Scientist: The target is a biotin-requiring enzyme from Arthrobacter, possibly just one domain of it, and the binder is an antibody Fv.

Target sequence: MEILFPMMSGDPAEPGVLLEWRAPDGSAVAAYQVIAEVTVNKFDAEINTPVAGTLAWVVAEGDEVAQGAVIATIE

Starting design: VH: QVQLQESGPGLVKPSQTLSLTCSFSGFSFSSDFNEIGWIRQPSGKGLEWLAHILLGGPEAYNPSLKSRLTISKDTSKNQVSLKITSVTAADTAVYFCARRIYYMTGFSSWGQGTLVTVSS VL: DIQMTQSTSSLSASVGDRVTITCRASQSITGQLNWYQQKPGKAVKLLIMWTNNLHSGVPSRFSGSGSGTDYTLTISSLQQEDFATYFCQQFSPPTVTFGQGTKLEIK

Structure prediction before any mutation:
Amino acid sequence: MEILFPMMSGDPAEPGVLLEWRAPDGSAVAAYQVIAEVTVNKFDAEINTPVAGTLAWVVAEGDEVAQGAVIATIE
Amino acid sequence: QVQLQESGPGLVKPSQTLSLTCSFSGFSFSSDFNEIGWIRQPSGKGLEWLAHILLGGPEAYNPSLKSRLTISKDTSKNQVSLKITSVTAADTAVYFCARRIYYMTGFSSWGQGTLVTVSS
Amino acid sequence: DIQMTQSTSSLSASVGDRVTITCRASQSITGQLNWYQQKPGKAVKLLIMWTNNLHSGVPSRFSGSGSGTDYTLTISSLQQEDFATYFCQQFSPPTVTFGQGTKLEIK
């Protein structure tokens, strides 16, 4: 399952930032577990996975990420 | 076009189990992103979220009602069901099902609602 | 858990007015707030996601703002079709909570 950067602002062209991963790459994660912290223009949010599985990072901490882009997968 | 339609019994007696079905079209649970939620509204009052379910994922329930709620899916029929046990007059409401795309976080498509009355 | 309070249950206004509807969370929700419009006999309509992200097809006279615990929906120039009940909704996982609603009525 692909985990996308959420649509957090009224301007979908406004980039976000992946601030911090809260679970290690390749680790097992539980449903609703917080896996990342992100920001768009002064709004910080925690990203949780909706499903359990093995987490794979697609982007690095500090990366500028488009809203709606894939940030991780859960297998 | 995404469409959702609720069906339910209309009238239920106190202490019985209320069963509701949401039938939908224009998407399927084969997409990982679709969540179906149940929201109710007593007459003249606000909206109360009950539960939601994601394909292949766990259910989530309103914590104040969790012991009485069961949400389930039938992917072959494009249906999601909700059961509420031990109903009382407080469960009288219009019941809506609604769809959200998990990463969009807003319920973008709603059914028209079905009235359920709990009365002896 | 997180309670959402819309302190105004009913608001009267005229066509052309600027209208502000407020919503307060019992704890910080970090912008995880949506707005909905409900009219009798019509499906509930999503207006705004993530405090200020207008949903597709929503007129630009609708806007949202806020942070922390305090959020607002603004209609810049009220139209006849905007008389409805408005709900805020938090979505801090795993739960969802709606405000009680604010009914916007013709003056």

Where does the antibody sit?

Colleague: Across target strands M1 to L4 and F43 to N48, and loop residues including P6 to S9, Y32 and P50. I mark antibody residues HC or LC for heavy or light chain, numbered sequentially along each; unmarked residues are the target's. All structures and binding effects here are computed, with no experimental test.

Scientist: What does HC A60F + LC W50V do?

Colleague: HC A60 grazes Y32, while LC W50 lies against P6, M8 and A45 and hydrogen-bonds to the M7 backbone. The variant scores below the starting design, our reference. Its pose is too uncertain to describe new contacts, and neither mutation can be blamed separately.

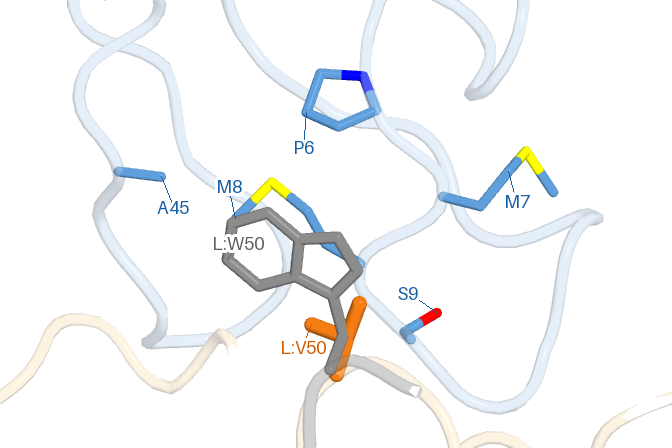
LC W50V is overlaid on the earlier pose near P6, M7, M8, S9 and A45, with the old side chain gray, the new one orange and target residues blue. Dashes in these pictures mark polar contacts in a single prediction; the text counts only contacts that most of the models share.

Scientist: And HC D32M + LC W50M?

Colleague: HC D32 rests on M1, and LC W50 covers P6, M8 and A45. Predicted affinity decreases. No reliable pose emerges, so it is only a guess that flexible methionine replaces the broad tryptophan ring poorly.

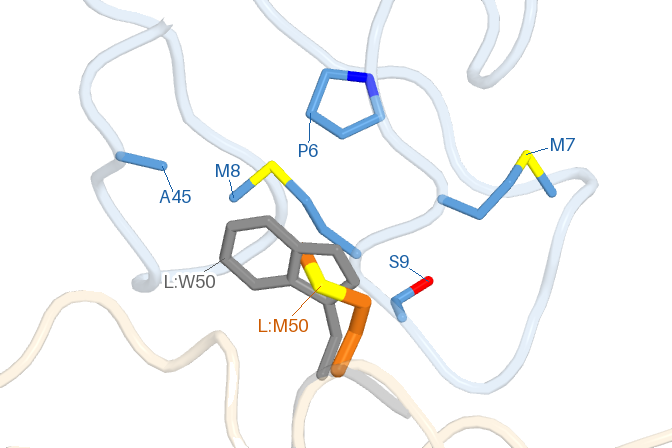
LC W50M is overlaid on the earlier pose near P6, M8 and A45.

Scientist: What about HC D32K + HC P58Y?

Colleague: The aspartate contacts M1 and the proline contacts Y32. This pair is predicted to be damaging, so the start remains the reference. It reverses a charge and adds bulk, but without a dependable pose the cause stays open.

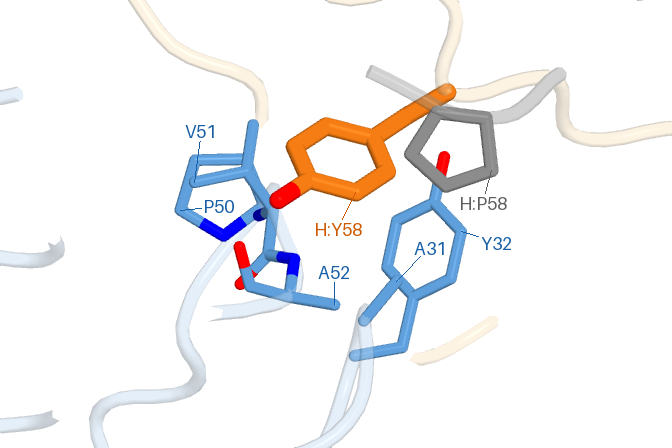
HC P58Y is overlaid on the earlier pose near A31, Y32, P50 and V51.

Scientist: How does HC F33Y + HC Y103F fare?

Colleague: HC F33 touches E2 and L4, and HC Y103, in CDR-H3, also touches L4. Predicted affinity increases, and this becomes the reference. HC Y33 lies against M1 and L4 and hydrogen-bonds to the E2 backbone, while HC F103 reaches I3, L4 and P50. Plausibly a hydroxyl suits the exposed backbone and a plain ring suits the hydrophobic patch, though their contributions are not separated.

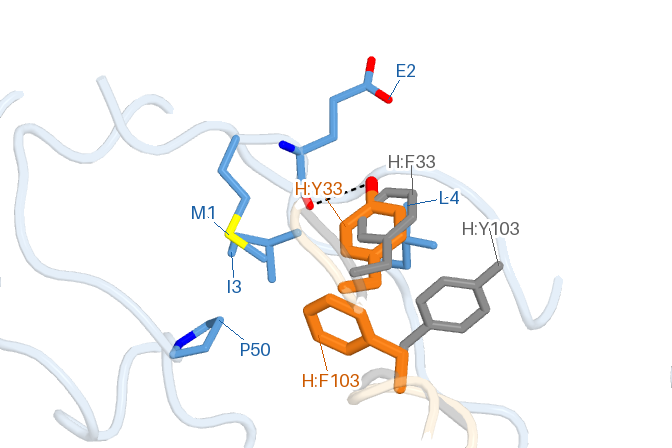
HC F33Y and HC Y103F appear with M1, E2, I3, L4 and P50.

Scientist: What happens with LC W50V + LC P94I?

Colleague: LC W50 now touches P6, M8, F43 and A45, and LC P94 meets Y32. The variant scores far below the reference and has no trustworthy pose. Valine may cover too little surface, or losing proline may loosen CDR-L3.

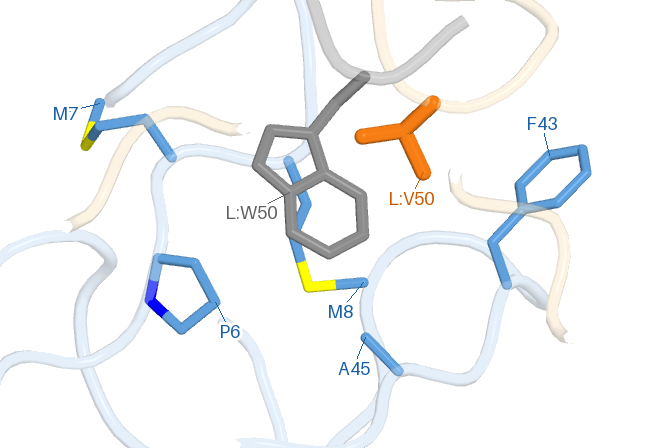
LC W50V is shown with P6, M7, M8, F43 and A45.

Scientist: And HC G56A + HC P58T?

Colleague: Both sit in CDR-H2, where the glycine brushes V51 and the proline leans on Y32. The pair is predicted to be advantageous and is carried forward. HC A56 still only brushes V51, while HC T58 keeps Y32 and hydrogen-bonds to the P50 backbone. HC A60 settles against Y32, and LC W50 loses F43. Threonine donates a bond that proline cannot, a possible explanation, though neither mutation is isolated.

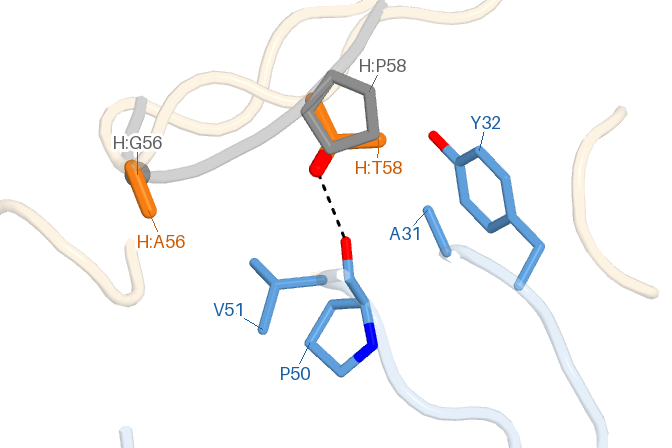
HC G56A and HC P58T appear with A31, Y32, P50 and V51.

Scientist: What does LC F91Y do?

Colleague: LC F91, in CDR-L3, has no consistent target contact. The mutation is predicted to stabilize the complex and joins the reference. The tyrosine only skims Y32, but HC Y102 gains a hydrogen bond to the N48 backbone, LC N53 gains one to the M8 backbone, and LC T30 closes against E46. The benefit may therefore be indirect, through how neighboring loops settle.

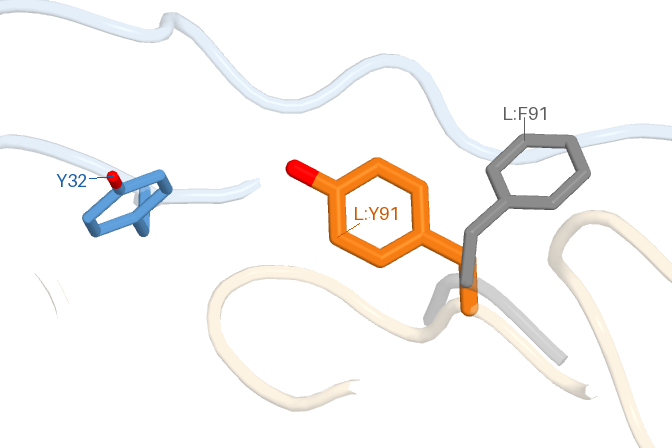
LC F91Y is shown with Y32.

Scientist: What about LC P93N?

Colleague: That proline sits against Y32 and N48. Predicted affinity decreases sharply. Asparagine keeps both contacts and even hydrogen-bonds to N48 and the Y32 backbone. Despite some added packing elsewhere, HC F103 and HC M104 lose contacts with M7, and LC T30 loses its packing against E46. Proline's rigidity may support the wider fit in a way new bonds cannot replace.

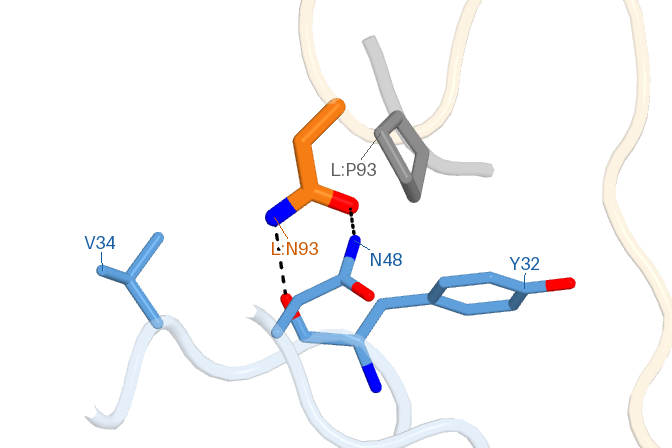
LC P93N is shown with Y32, V34 and N48.

Scientist: And HC A56S?

Colleague: In this reference the alanine just reaches M1. Serine is predicted to be tolerated, with no clear change, so alanine stays. The new side chain merely grazes V51, suggesting a peripheral position with little for a hydroxyl to do.

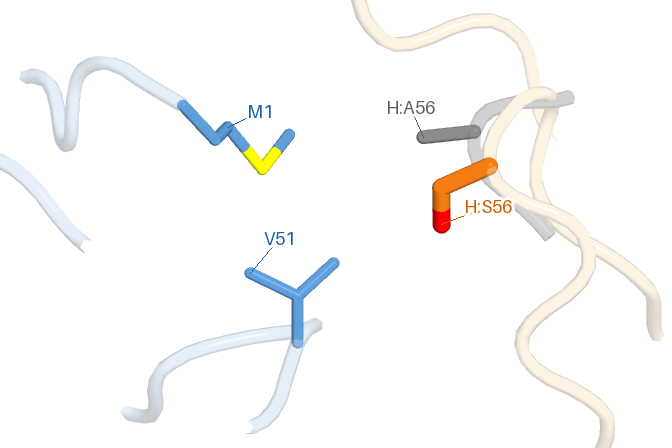
HC A56S is shown with M1 and V51.

Scientist: How does HC T58M fare?

Colleague: The threonine contacts Y32 and bonds to the P50 backbone. The variant is less likely to bind, by the model. Methionine lies against A31 and V51 instead, and HC Y102 loses its bond to N48. Its hydrophobic contacts apparently do not compensate for threonine's anchoring.

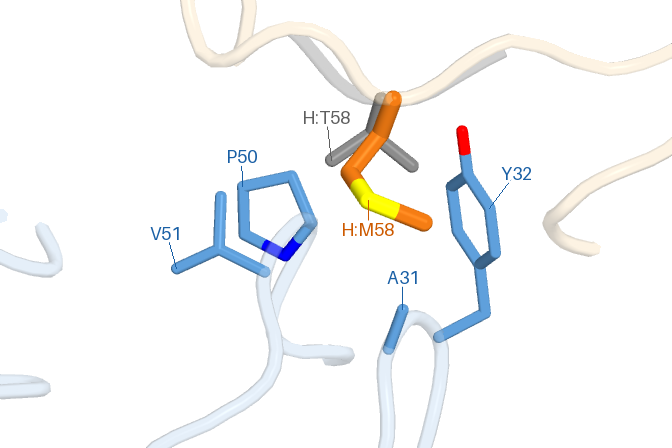
HC T58M is shown with A31, Y32, P50 and V51.

Scientist: What happens with HC E59D?

Colleague: The glutamate has only a glancing contact with Y32. Predicted affinity is about unchanged, and the reference stands. Aspartate is similarly marginal, and F43 trades LC N52 for LC W50. Shortening the side chain while keeping its charge probably matters little here.

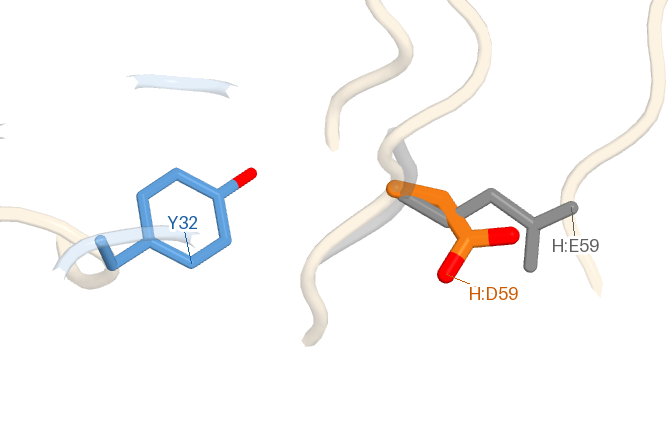
HC E59D is shown with Y32.

Scientist: And LC N53I?

Colleague: This CDR-L2 asparagine rests on M8 and S9 and hydrogen-bonds to the backbone of M8, S9 and G10. The mutation is predicted to be strongly damaging. Isoleucine keeps the packing, but its side chain cannot form those bonds, which likely explains the loss. LC T30 also stops packing against E46.

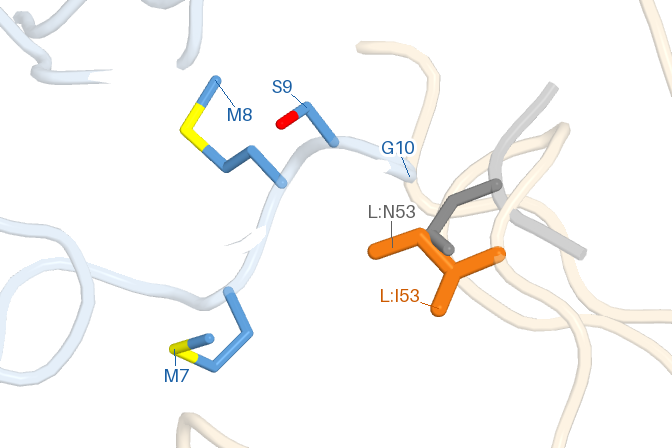
LC N53I is shown with M7, M8, S9 and G10.

Scientist: What does HC F103V + LC W50I do?

Colleague: HC F103 contacts I3, L4 and P50 and shares a backbone hydrogen bond with M7; LC W50 covers P6, M8 and A45. The variant scores far below the reference. Valine scarcely reaches N48 and P50, isoleucine retains only M8, and HC Y33 loses L4. The smaller, branched side chains probably leave both patches underfilled.

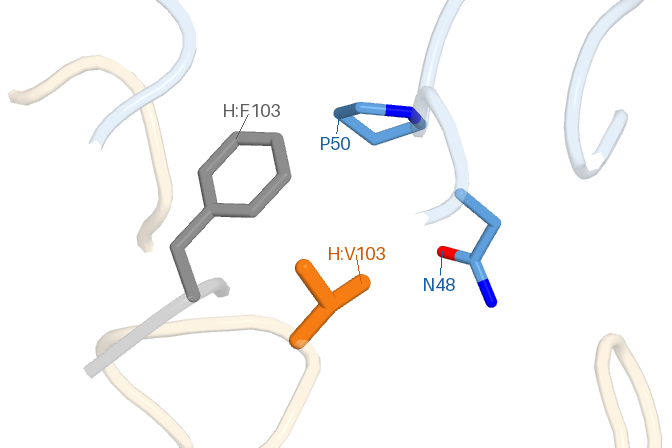
HC F103V appears near N48 and P50, with the old binder overlaid on the new pose.

Scientist: What about HC F103S alone?

Colleague: It replaces the same ring on I3, L4 and P50, and is predicted to destabilize the complex. Serine only brushes P6, and LC N53 loses its hold on M8. This isolates the position and suggests that its hydrophobic bulk matters.

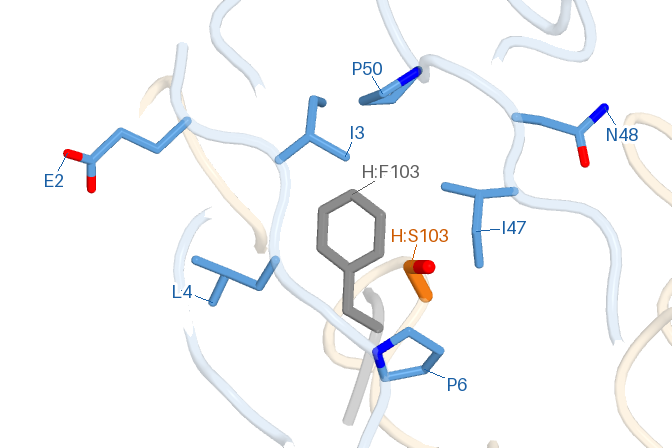
HC F103S is shown with target residues including I3, L4, P6 and P50.

Scientist: And HC F103I + LC W50F?

Colleague: Again the old rings cover I3, L4 and P50, and P6, M8 and A45, respectively. Predicted affinity decreases greatly. Isoleucine finds no lasting contact, LC F50 keeps P6 and M8 but misses A45, and HC M104 loses M7. Hydrophobicity without the matching size and shape seems insufficient, though each mutation's share is unknown.

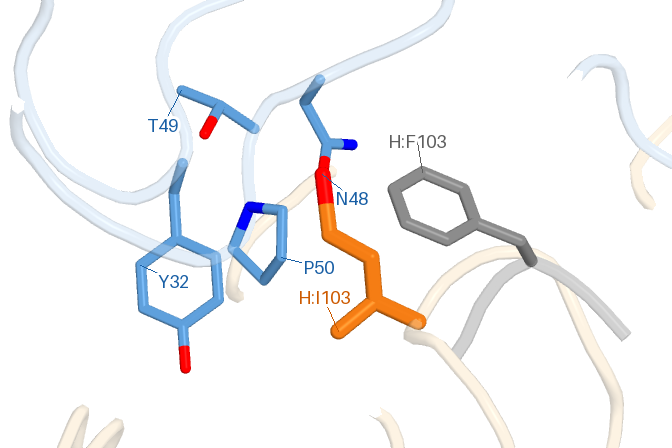
HC F103I appears near Y32, N48, T49 and P50, with the old binder overlaid on the new pose.

Scientist: How does LC N52Q fare?

Colleague: The asparagine lies against F43. The variant scores about level with the reference and is not adopted. Glutamine hydrogen-bonds to the M8 backbone while LC N53 gives up its own bond there, so the exchange may simply cancel out.

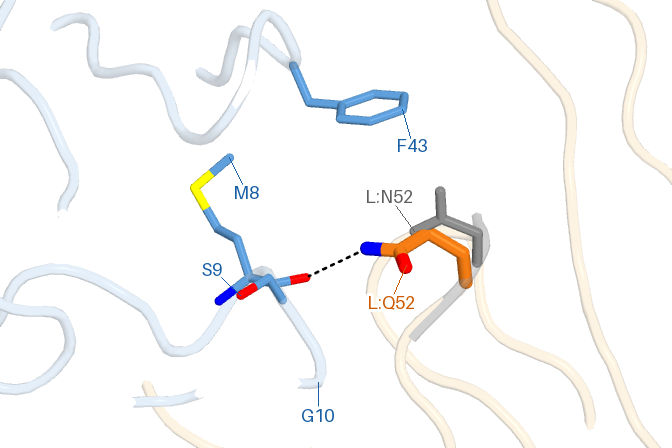
LC N52Q is shown with M8, S9, G10 and F43.

Scientist: What happens with HC Y33E?

Colleague: This CDR-H1 tyrosine covers M1 and L4 and bonds to the E2 backbone. By the model, the variant is less likely to bind. Glutamate hardly reaches M1, and although HC D32 picks up that contact, HC F103 loses P50 and its M7 bond. A charged side chain probably suits this hydrophobic patch poorly, especially beside acidic E2.

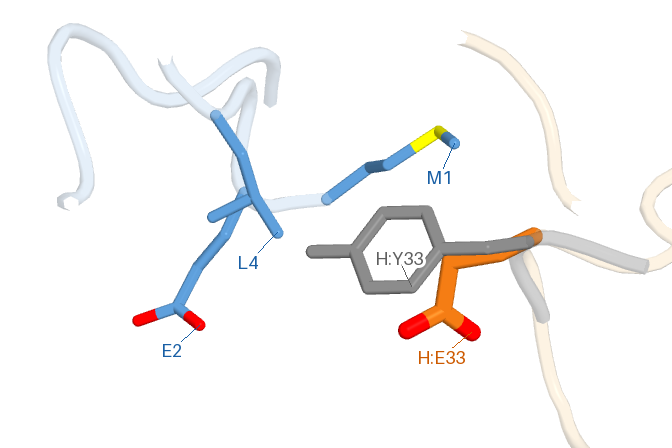
HC Y33E is shown with M1, E2 and L4.

Scientist: And HC Y33E + HC A60G?

Colleague: The tyrosine engages M1, E2 and L4, and the alanine rests on Y32. Together the mutations are predicted to be severely damaging. Glutamate again only grazes M1, glycine hardly meets Y32, and LC N53 loses its packing against M8, although HC H52 gains a bond to Y32. The larger loss than with HC Y33E alone suggests that alanine's methyl group contributes.

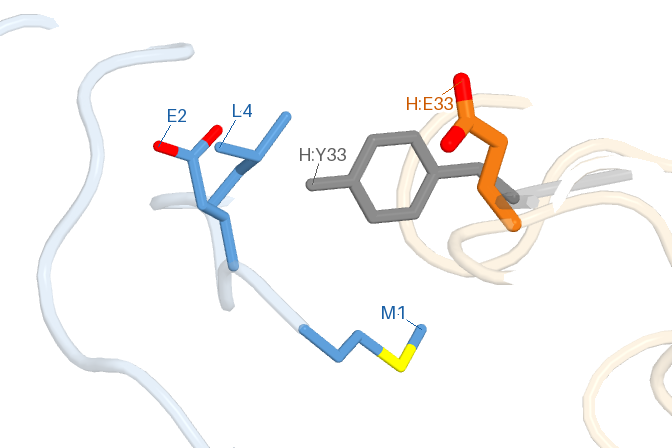
HC Y33E from the paired variant is shown with M1, E2 and L4.

Scientist: Which design is best overall?

Colleague: The one carrying HC F33Y + HC G56A + HC P58T + HC Y103F + LC F91Y. It scores far above the start, and its interface is predicted with confidence.

Final design: VH: QVQLQESGPGLVKPSQTLSLTCSFSGFSFSSDYNEIGWIRQPSGKGLEWLAHILLAGTEAYNPSLKSRLTISKDTSKNQVSLKITSVTAADTAVYFCARRIYFMTGFSSWGQGTLVTVSS VL: DIQMTQSTSSLSASVGDRVTITCRASQSITGQLNWYQQKPGKAVKLLIMWTNNLHSGVPSRFSGSGSGTDYTLTISSLQQEDFATYFCQQYSPPTVTFGQGTKLEIK

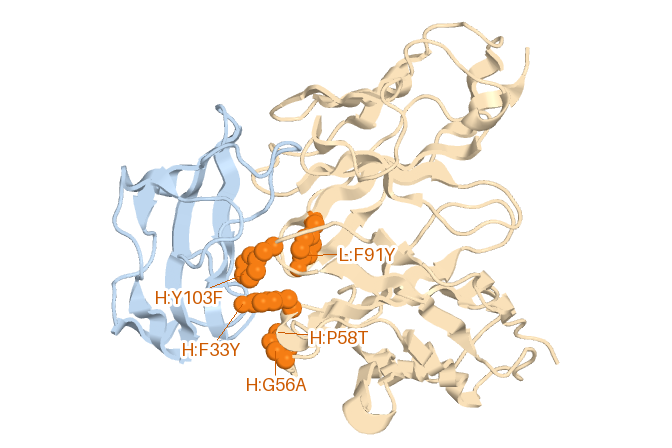
The whole final complex shows the target in pale blue and the binder in pale orange, with side chains that differ from the start as orange spheres.

Scientist: So what does this target want from a binder?

Colleague: The predictions favor aromatic rings on its hydrophobic patches: HC Y33 on M1 and L4, HC F103 on I3, L4 and P50, and probably LC W50 on P6, M8 and A45, though that position only changes alongside others. They also favor side chains that hydrogen-bond to exposed backbone, notably LC N53 along M8 to G10, HC T58 at P50 and the HC Y33 hydroxyl at E2. Around Y32, they prefer rigid LC P93, a tyrosine at LC 91 and probably an alanine at HC 60.

Conservative mutations at HC 56, HC 59 and LC 52 make little predicted difference. The modeled results argue against shrinking the rings, placing an acidic residue at HC 33, replacing backbone-bonding side chains with hydrophobic ones, or trading LC P93 for extra hydrogen bonds.